User: What surface does this binder cover? The target is a pyridoxamine 5'-phosphate oxidase-like FMN-binding protein from Amycolatopsis methanolica, and the binder is a 77-residue minibinder.

Target: MNPEEVAEFLHAGHTALVASHRSDRTIHLVPMWYEIVDGNPSMWSFARSQKVLNLRRDPTVTVLVEAGSEYQELRGVQLTGKARIVDDPAEVLRIGAQIHRKYNAPAEAGPQELPEALRRQAAKRVVIVVTVDRTASWDHRKLGGGY

Starting binder: GDDKEDDKDDRRENRQIFQYLNRILFQVEVLLVEVEAELKREKDKGGDPKVIEILEKLIRFLEEIIKILERIIKEHF

Predicted complex (target, then binder):
């Protein structure tokens, strides 16, 4: 993929897989919702989750986003870099609201208390911000290559 | 198995469960906020004590569901 295609793919609402290192150097690998905020892949997670503990100790992180059910339709982006944990409540809410809107925007079944529900979720969470060092991508729809 | 389709199905199922849990959790939190607002309105107007009691019980129930969902997400994701 070229840079514009990578950017489009990362905004398309696919769920990420996020890899971090446990203290014994084995991999913790879990799905996460994310958004590109201020140019950085950003995720939010419970402040006391295993991935947050891992990334505070070793900020090395890999983020994989992929799509496609058939070989000729497979697409993916792998982002490798360093994580920073953001715990400022206003920033957690600001970033978390953007993540929520990315994955739930079409289902705006209009509860009047939506901002309060988001504030309560933000109060329990931190944001993982990734500074990307390396990007790899592939797109099988380009017939024999698009990597 | 380790064939490509088996691996893809497991990965997709894991992502689906993650998405269900997070969507349900958010929906229950929205409902909790709505019921709390209704309780406040009932108390402010001097409403029926039986209605107030029911709303208070519902709030406690929704709070327990949230704790359960959060525990599941923390343990598995």
């Amino acid at each position: 993929m070229n840079p514009e295609e990578v950017a489009e793919f990362l905004h398309a609402g696919h769920t990420a897989l996020v890899a971090s290192h446990r203290s014994d150097r084995t991999i913790h690998l879990v799905p996460m919702w994310y958004e590109i905020v201020d140019g950085n892949p950003s995720m939010w997670s419970f402040a006391r989750s295993q991935k947050v503990l891992n990334l505070r100790r070793d900020p090395t992180v890999t983020v994989l986003v992929e799509a496609g059910s058939e070989y000729q339709e497979l697409r993916g982006v792998q982002l490798t870099g360093k994580a920073r944990i953001v715990d400022d409540p206003a920033e957690v809410l600001r970033i978390g609201a953007q993540i929520h809107r990315k994955y739930n925007a079409p289902a705006e079944a209009g509860p009047q208390e939506l901002p309060e529900a988001l504030r309560r979720q933000a109060a329990k969470r931190v944001v993982i911000v990734v500074t990307v060092d390396r990007t790899a991508s592939w797109d099988h729809r380009k017939l024999g290559g698009g990597y | 198995g380790d064939d490509k389709e088996d691996d893809k199905d497991d990965r997709r199922e894991n992502r689906q469960i993650f998405q269900y849990l997070n969507r349900i959790l958010f929906q229950v939190e929205v409902l909790l906020v709505e019921v709390e607002a209704e309780l406040k309105r009932e108390k402010d107007k001097g409403g029926d004590p039986k209605v107030i009691e029911i709303l208070e019980k519902l709030i406690r129930f929704l709070e327990e569901i949230i704790k359960i969902l959060e525990r599941i997400i923390k343990e598995h994701f």

Advisor: It covers a patch of strands and loops around the target's Pro31, Trp33 and Phe46, along with helical residues from His100 to Lys124. The binder's first helix makes most of the contacts, and its second helix and tail supply the rest. Every structure and binding outcome here is computed rather than measured.

User: After Phe77→Leu at the binder's tail, how well does it bind?

Advisor: Probably less well than before. Leucine still rests against the target's Pro31, but the backbone hydrogen bond to Lys51 disappears, as does the bond from binder Gln19 to target Trp33. The larger ring may seat the tail better, so Phe77 stays.

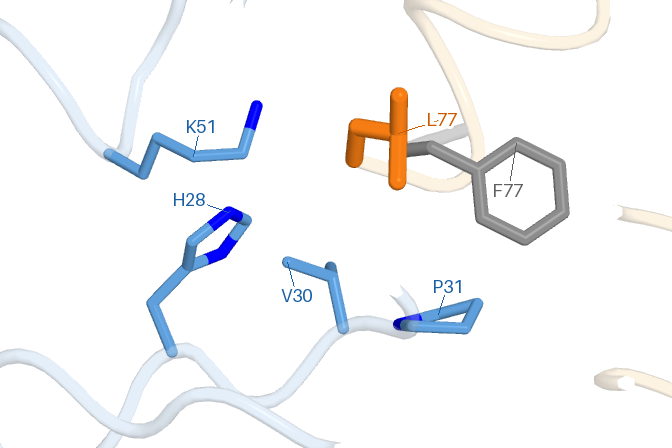
Phe77→Leu near the target's Pro31 and Lys51, with the old side chain gray, the new one orange and target residues blue. Each close-up shows one of several predicted models, with close polar atoms joined by dashes; the text follows the consensus of the predictions, so the two can differ.

User: Which binds more strongly, the starting design or one with Glu29→Ile, Val30→Tyr and Glu70→Lys?

Advisor: The starting design, by a large predicted margin. The variant adopts a different pose, with Tyr30 reaching the target's His100 and Arg101 and Ile29 moving to Pro111. Both glutamates' salt bridges to target Lys124 are gone, though no single mutation can be blamed.

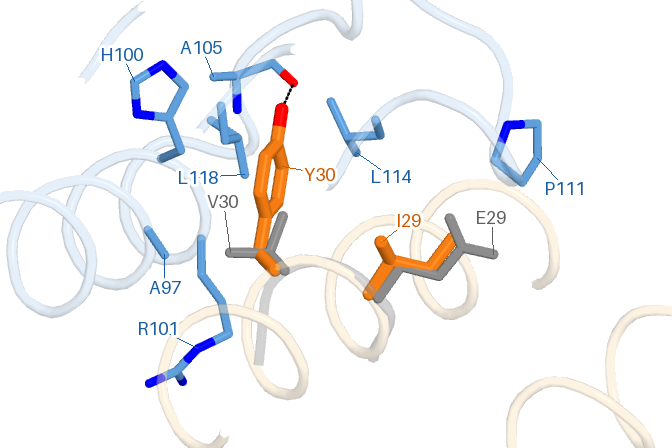
Val30→Tyr and Glu29→Ile near the target's His100, Arg101 and Pro111, with the old binder laid onto the new pose.

User: What do Leu25→Ala and Glu36→Asp, both in the first helix, do to affinity?

Advisor: They are predicted to lower it. Leu25 only grazes the target's Phe46, Gln121 and Arg125, and alanine keeps just the touch on Gln121. Asp36 preserves the salt bridge to target Arg120, so the contacts offer little explanation. Neither mutation is kept.

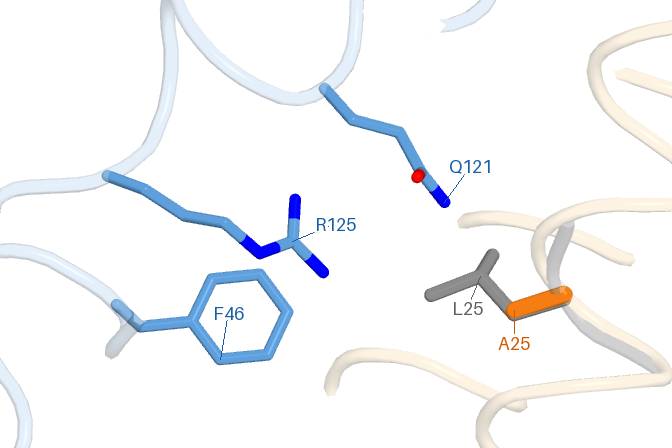
Leu25→Ala beside the target's Phe46, Gln121 and Arg125.

User: Does Phe26→Met leave binding better or worse?

Advisor: Better, in the prediction. In the middle of the first helix, Phe26 sits among the target's His100, Leu114, Ala117, Leu118 and Gln121. Methionine keeps these neighbors and also reaches Trp44, while binder Leu25 and Glu29 gain contacts nearby. A flexible chain may fit this largely hydrophobic pocket better than a rigid ring. This becomes the best design so far.

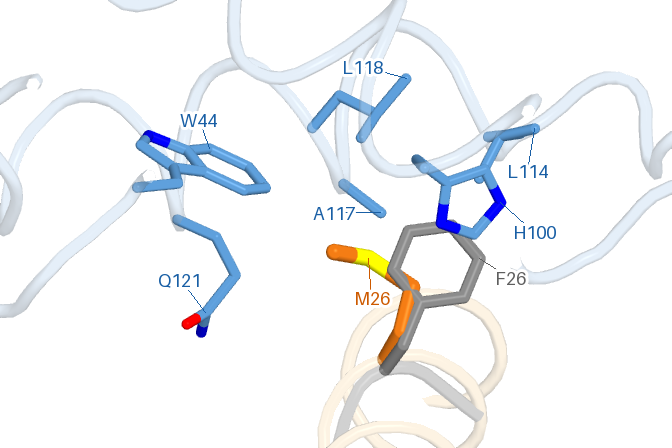
Phe26→Met among the target's Trp44, His100, Leu114, Ala117, Leu118 and Gln121.

User: Does adding Lys4→Phe and Glu29→Asp enhance binding?

Advisor: No, predicted binding is essentially unaltered, and neither is kept. Binder position 4 has no lasting contact with either side chain. The shorter Asp29 retains the hydrogen bond to target Gln121 but loses Ala117 and the salt bridge to Arg120, suggesting that this bridge is dispensable.

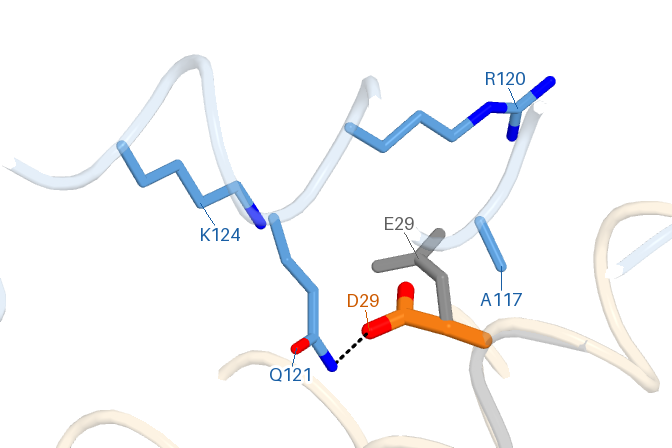
Glu29→Asp near the target's Ala117, Arg120 and Gln121.

User: How well does it bind after Arg12→Ala, Leu25→Ala and Glu34→Ala?

Advisor: Probably about as well as before, so the best design so far stands. Ala12 gives up a faint touch on target Ser69, and Ala25 loosens the contact with Gln121. Ala34 still meets target Glu113, without placing a negative charge beside it. Small gains and losses may cancel.

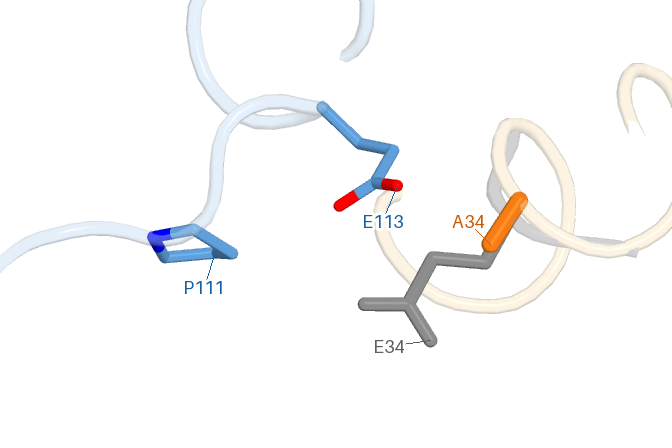
Glu34→Ala beside the target's Pro111 and Glu113.

User: Rank Val30→Leu with Glu36→Pro against the best design so far.

Advisor: The best design so far is predicted to bind far more strongly. Binder residue 30 moves from the target's Pro111 and Leu114 to Glu113 and Ala117. Pro36 loses the salt bridge to target Arg120, and hydrogen bonds to Trp33 and Tyr103 vanish further along. Proline may distort the helix, but leucine could contribute too.

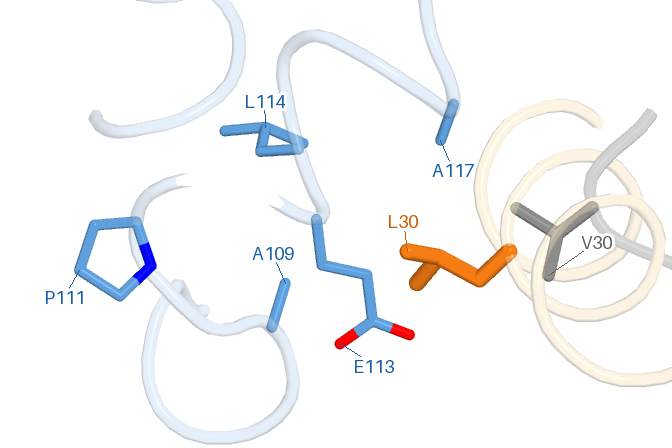
Val30→Leu near the target's Pro111, Glu113, Leu114 and Ala117.

User: What do Glu36→Tyr and Glu70→Asn do to affinity?

Advisor: They lower it sharply in the prediction and are discarded. Tyr36 finds no stable partner in place of target Arg120. In the second helix, Asn70 stays against target Phe46 but loses the Lys124 salt bridge and the Gln121 hydrogen bond. Neutral side chains seem poor replacements for acids facing this basic stretch.

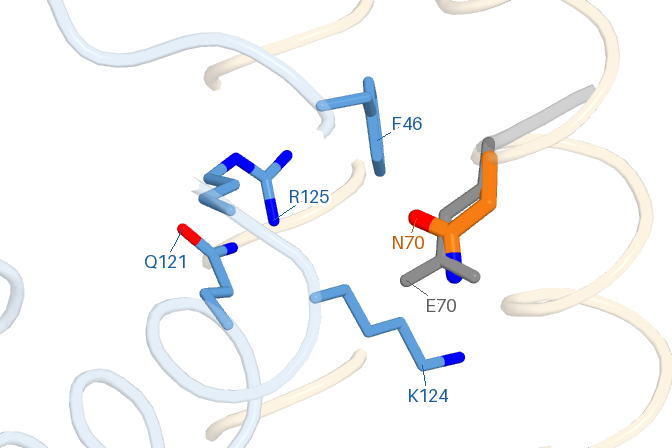
Glu70→Asn near the target's Phe46, Gln121 and Lys124.

User: Is binding better or worse with Arg15→Lys and Glu34→Ala?

Advisor: It is predicted to be better, and both carry forward. Binder Lys15 keeps arginine's salt bridge to target Glu66 and its contact with Thr15, while adding Leu17. Ala34 removes the like charge next to target Glu113. Either could help, as neither is tested alone. Binder Arg23 also gains a hydrogen bond to target Asn104, but that appears in designs with unchanged outcomes too.

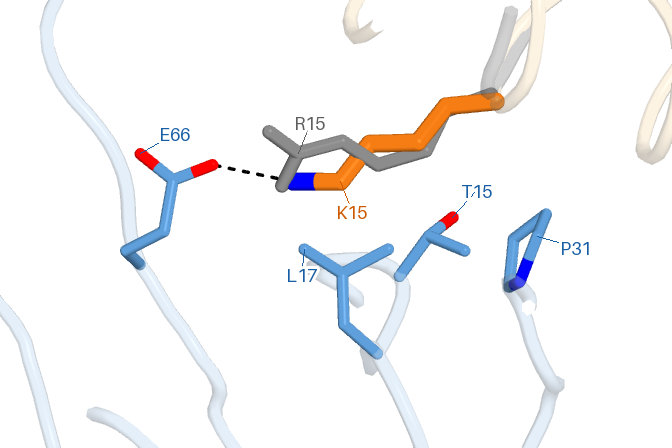
Arg15→Lys among the target's Thr15, Leu17, Pro31 and Glu66.

User: Does Glu70→Arg on its own enhance binding?

Advisor: No, it greatly reduces predicted binding. Arginine still touches target Phe46, but the bonds to Gln121 and Lys124 are lost. The pose shifts, and binder Met26 leaves the target's Trp44 and Leu114. This isolated mutation suggests that position 70 needs its negative charge opposite Lys124, consistent with the lysine and asparagine designs. Glu70 stays.

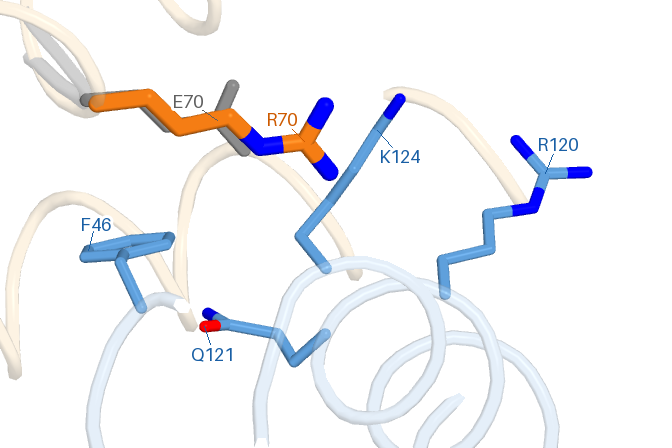
Glu70→Arg near the target's Phe46, Gln121 and Lys124.

User: After Gln19→Glu, how well does it bind?

Advisor: Probably about as well as before. Binder Gln19 hydrogen-bonds to the target's Thr15 and Trp33. The similarly shaped glutamate keeps the Thr15 bond and still lies against the tryptophan, which apparently suffices. The mutation is not adopted.

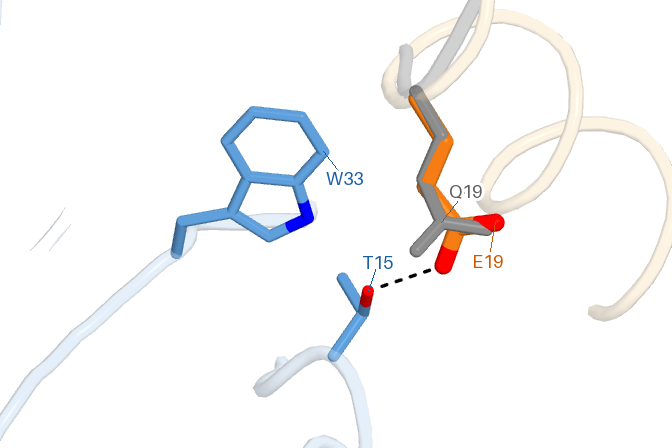
Gln19→Glu beside the target's Thr15 and Trp33.

User: Which binds more strongly, Arg12→Glu or the best design so far?

Advisor: Neither; the predictions look equivalent, and Arg12 remains. Glutamate loses a hydrogen bond to the backbone of target Gly68 and brings a like charge near Glu66. Both sound costly, but this peripheral position may be exposed enough to tolerate them.

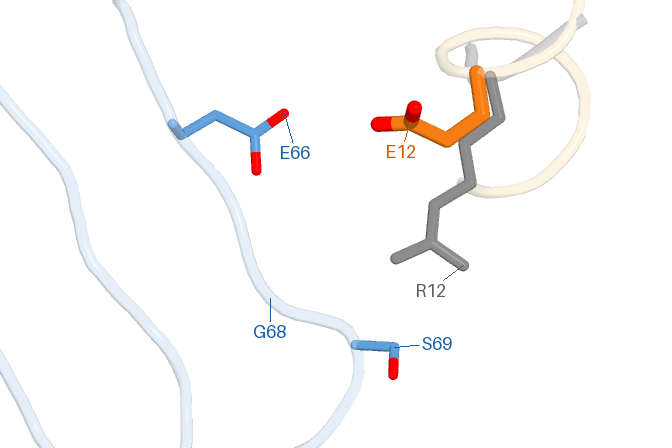
Arg12→Glu near the target's Glu66, Gly68 and Ser69.

User: What do Arg12→Lys, Glu29→Lys and Glu70→Arg do to affinity?

Advisor: Predicted affinity falls steeply, and the design is set aside. The binder cannot be placed reliably, so its new contacts are unknown. Positive charges replace the acids that paired with the target's Arg120 and Lys124, making repulsion plausible. Glu70→Arg is already very damaging alone, so the other mutations' effects are unclear.

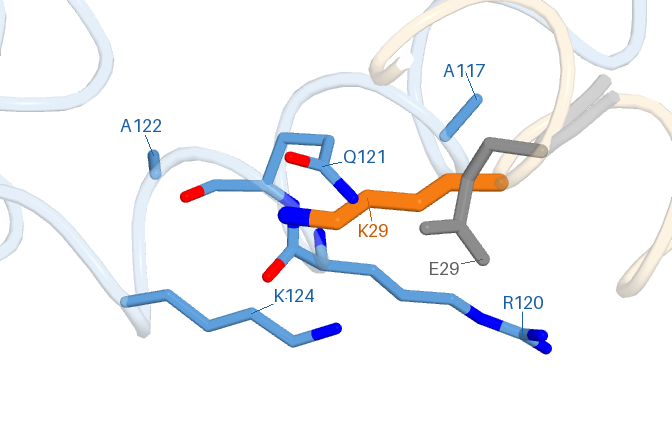
Glu29→Lys near the target's Arg120, Gln121 and Lys124, with the variant laid onto the earlier design's pose.

User: Do Phe18→Val, Arg23→Pro and Glu36→Leu leave binding better or worse?

Advisor: Worse, according to the prediction, and none is kept. Binder Phe18 spreads across the target's Thr15, Pro31, Met32 and Trp33, whereas the smaller valine reaches only Pro31. Pro23 loses the hydrogen bonds to target Tyr103 and Asn104, and Leu36 merely brushes Arg120. Any of these losses could contribute.

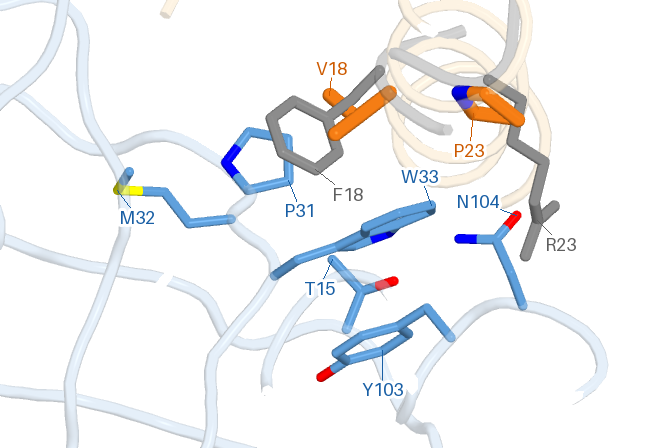
Phe18→Val and Arg23→Pro near the target's Pro31, Trp33, Tyr103 and Asn104.

User: Does a design with Asn14→Gln, Ala37→Asn and Lys74→Ile enhance binding?

Advisor: Yes, predicted binding improves, making this the best design so far. The longer Gln14 settles against target Pro31, which asparagine only skimmed, and Asn37 lightly touches Glu113. Ile74 keeps target Phe46 and adds Arg48, plausibly because a hydrophobic side chain suits the ring and brings no positive charge toward the arginine. Binder Lys15 and Leu25 also gain contacts, while Glu29 loses its salt bridge. The credit belongs to the group.

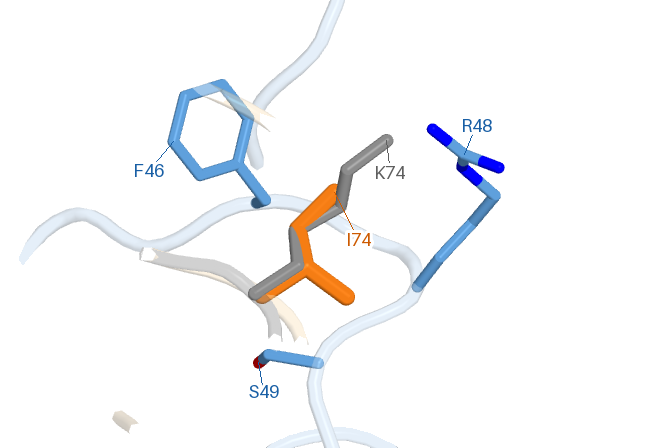
Lys74→Ile beside the target's Phe46, Arg48 and Ser49.

User: How well does it bind after Arg11→Pro, Gln19→Ser and Arg41→Lys?

Advisor: Probably about as well as before, so none carries forward. Pro11 weakens the contact with target Leu17, and binder position 41 stays off the interface. Ser19 loses the hydrogen bond to target Thr15 but keeps the one to Trp33. Taken with the glutamate design, this suggests that either bond can be spared.

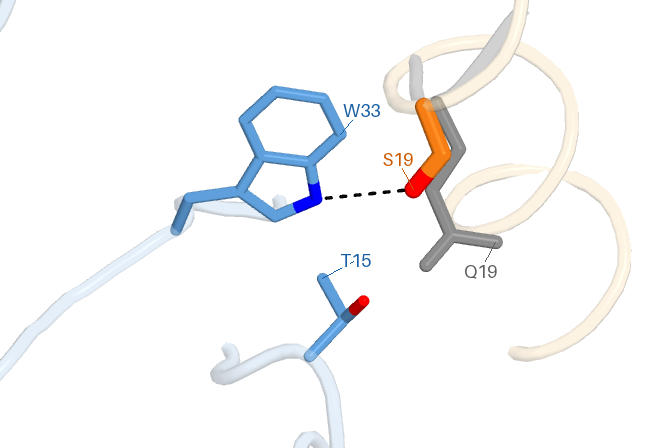
Gln19→Ser beside the target's Thr15 and Trp33.

User: Rank Arg12→Met against the best design so far.

Advisor: They look equivalent in predicted strength, so Arg12 stays. Here the arginine only grazes the target's Gly68 and Ser69. Methionine makes no lasting contact, while binder Lys8 picks up Ser69. As with glutamate, position 12 seems to matter little.

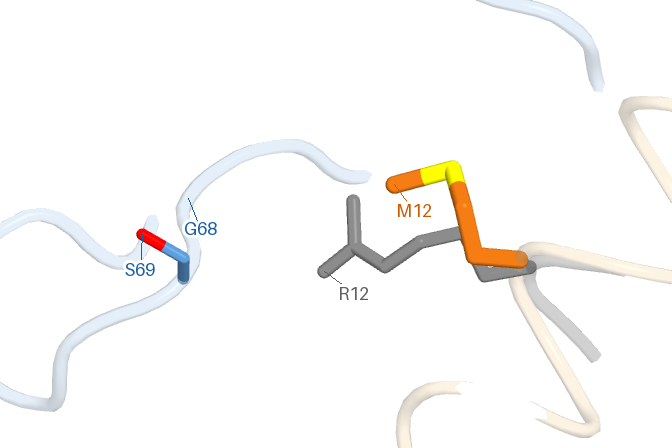
Arg12→Met near the target's Gly68 and Ser69.

User: Which design is best overall, and what does this target want?

Advisor: The best carries Asn14→Gln, Arg15→Lys, Phe26→Met, Glu34→Ala, Ala37→Asn and Lys74→Ile. It is predicted to bind far better than the start, with a confidently modelled interface.

Final binder: GDDKEDDKDDRREQKQIFQYLNRILMQVEVLLVAVENELKREKDKGGDPKVIEILEKLIRFLEEIIKILERIIIEHF

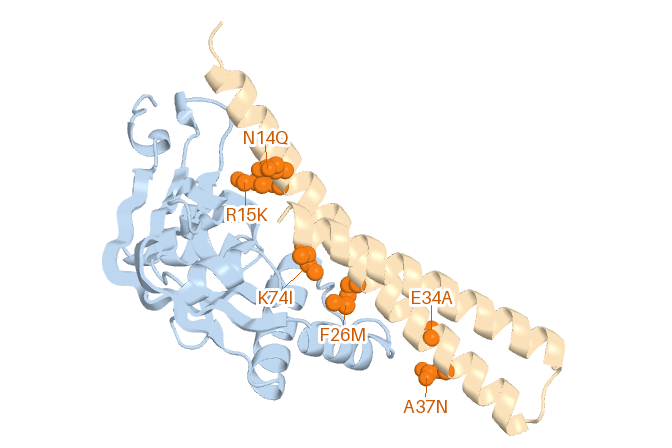
The final complex, with the target pale blue, the binder pale orange and side chains that differ from the start as orange spheres.

The predictions favor hydrophobic contacts backed by well-placed charges. Single mutations give the clearest evidence: flexible methionine at binder position 26 for the pocket around target Leu114 and Leu118, phenylalanine at 77 against Pro31, and glutamate at 70 opposite Lys124.

With less certainty, they favor an aromatic ring at binder position 18 across the target's Pro31 and Trp33, arginine at 23 for Tyr103 and Asn104, valine at 30 by Pro111, and glutamate at 36 facing Arg120. Glutamine at 14, lysine at 15 by target Glu66, alanine at 34 by Glu113 and isoleucine at 74 on Phe46 all arrive in groups with improved predictions. Binder positions 12 and 19 tolerate some variety.

Above all, the predictions argue against positive charge at binder position 70. They also suggest avoiding the loss of the acid at 36, smaller side chains at 18 and 77, and proline within the stretch of helix that carries the main contacts.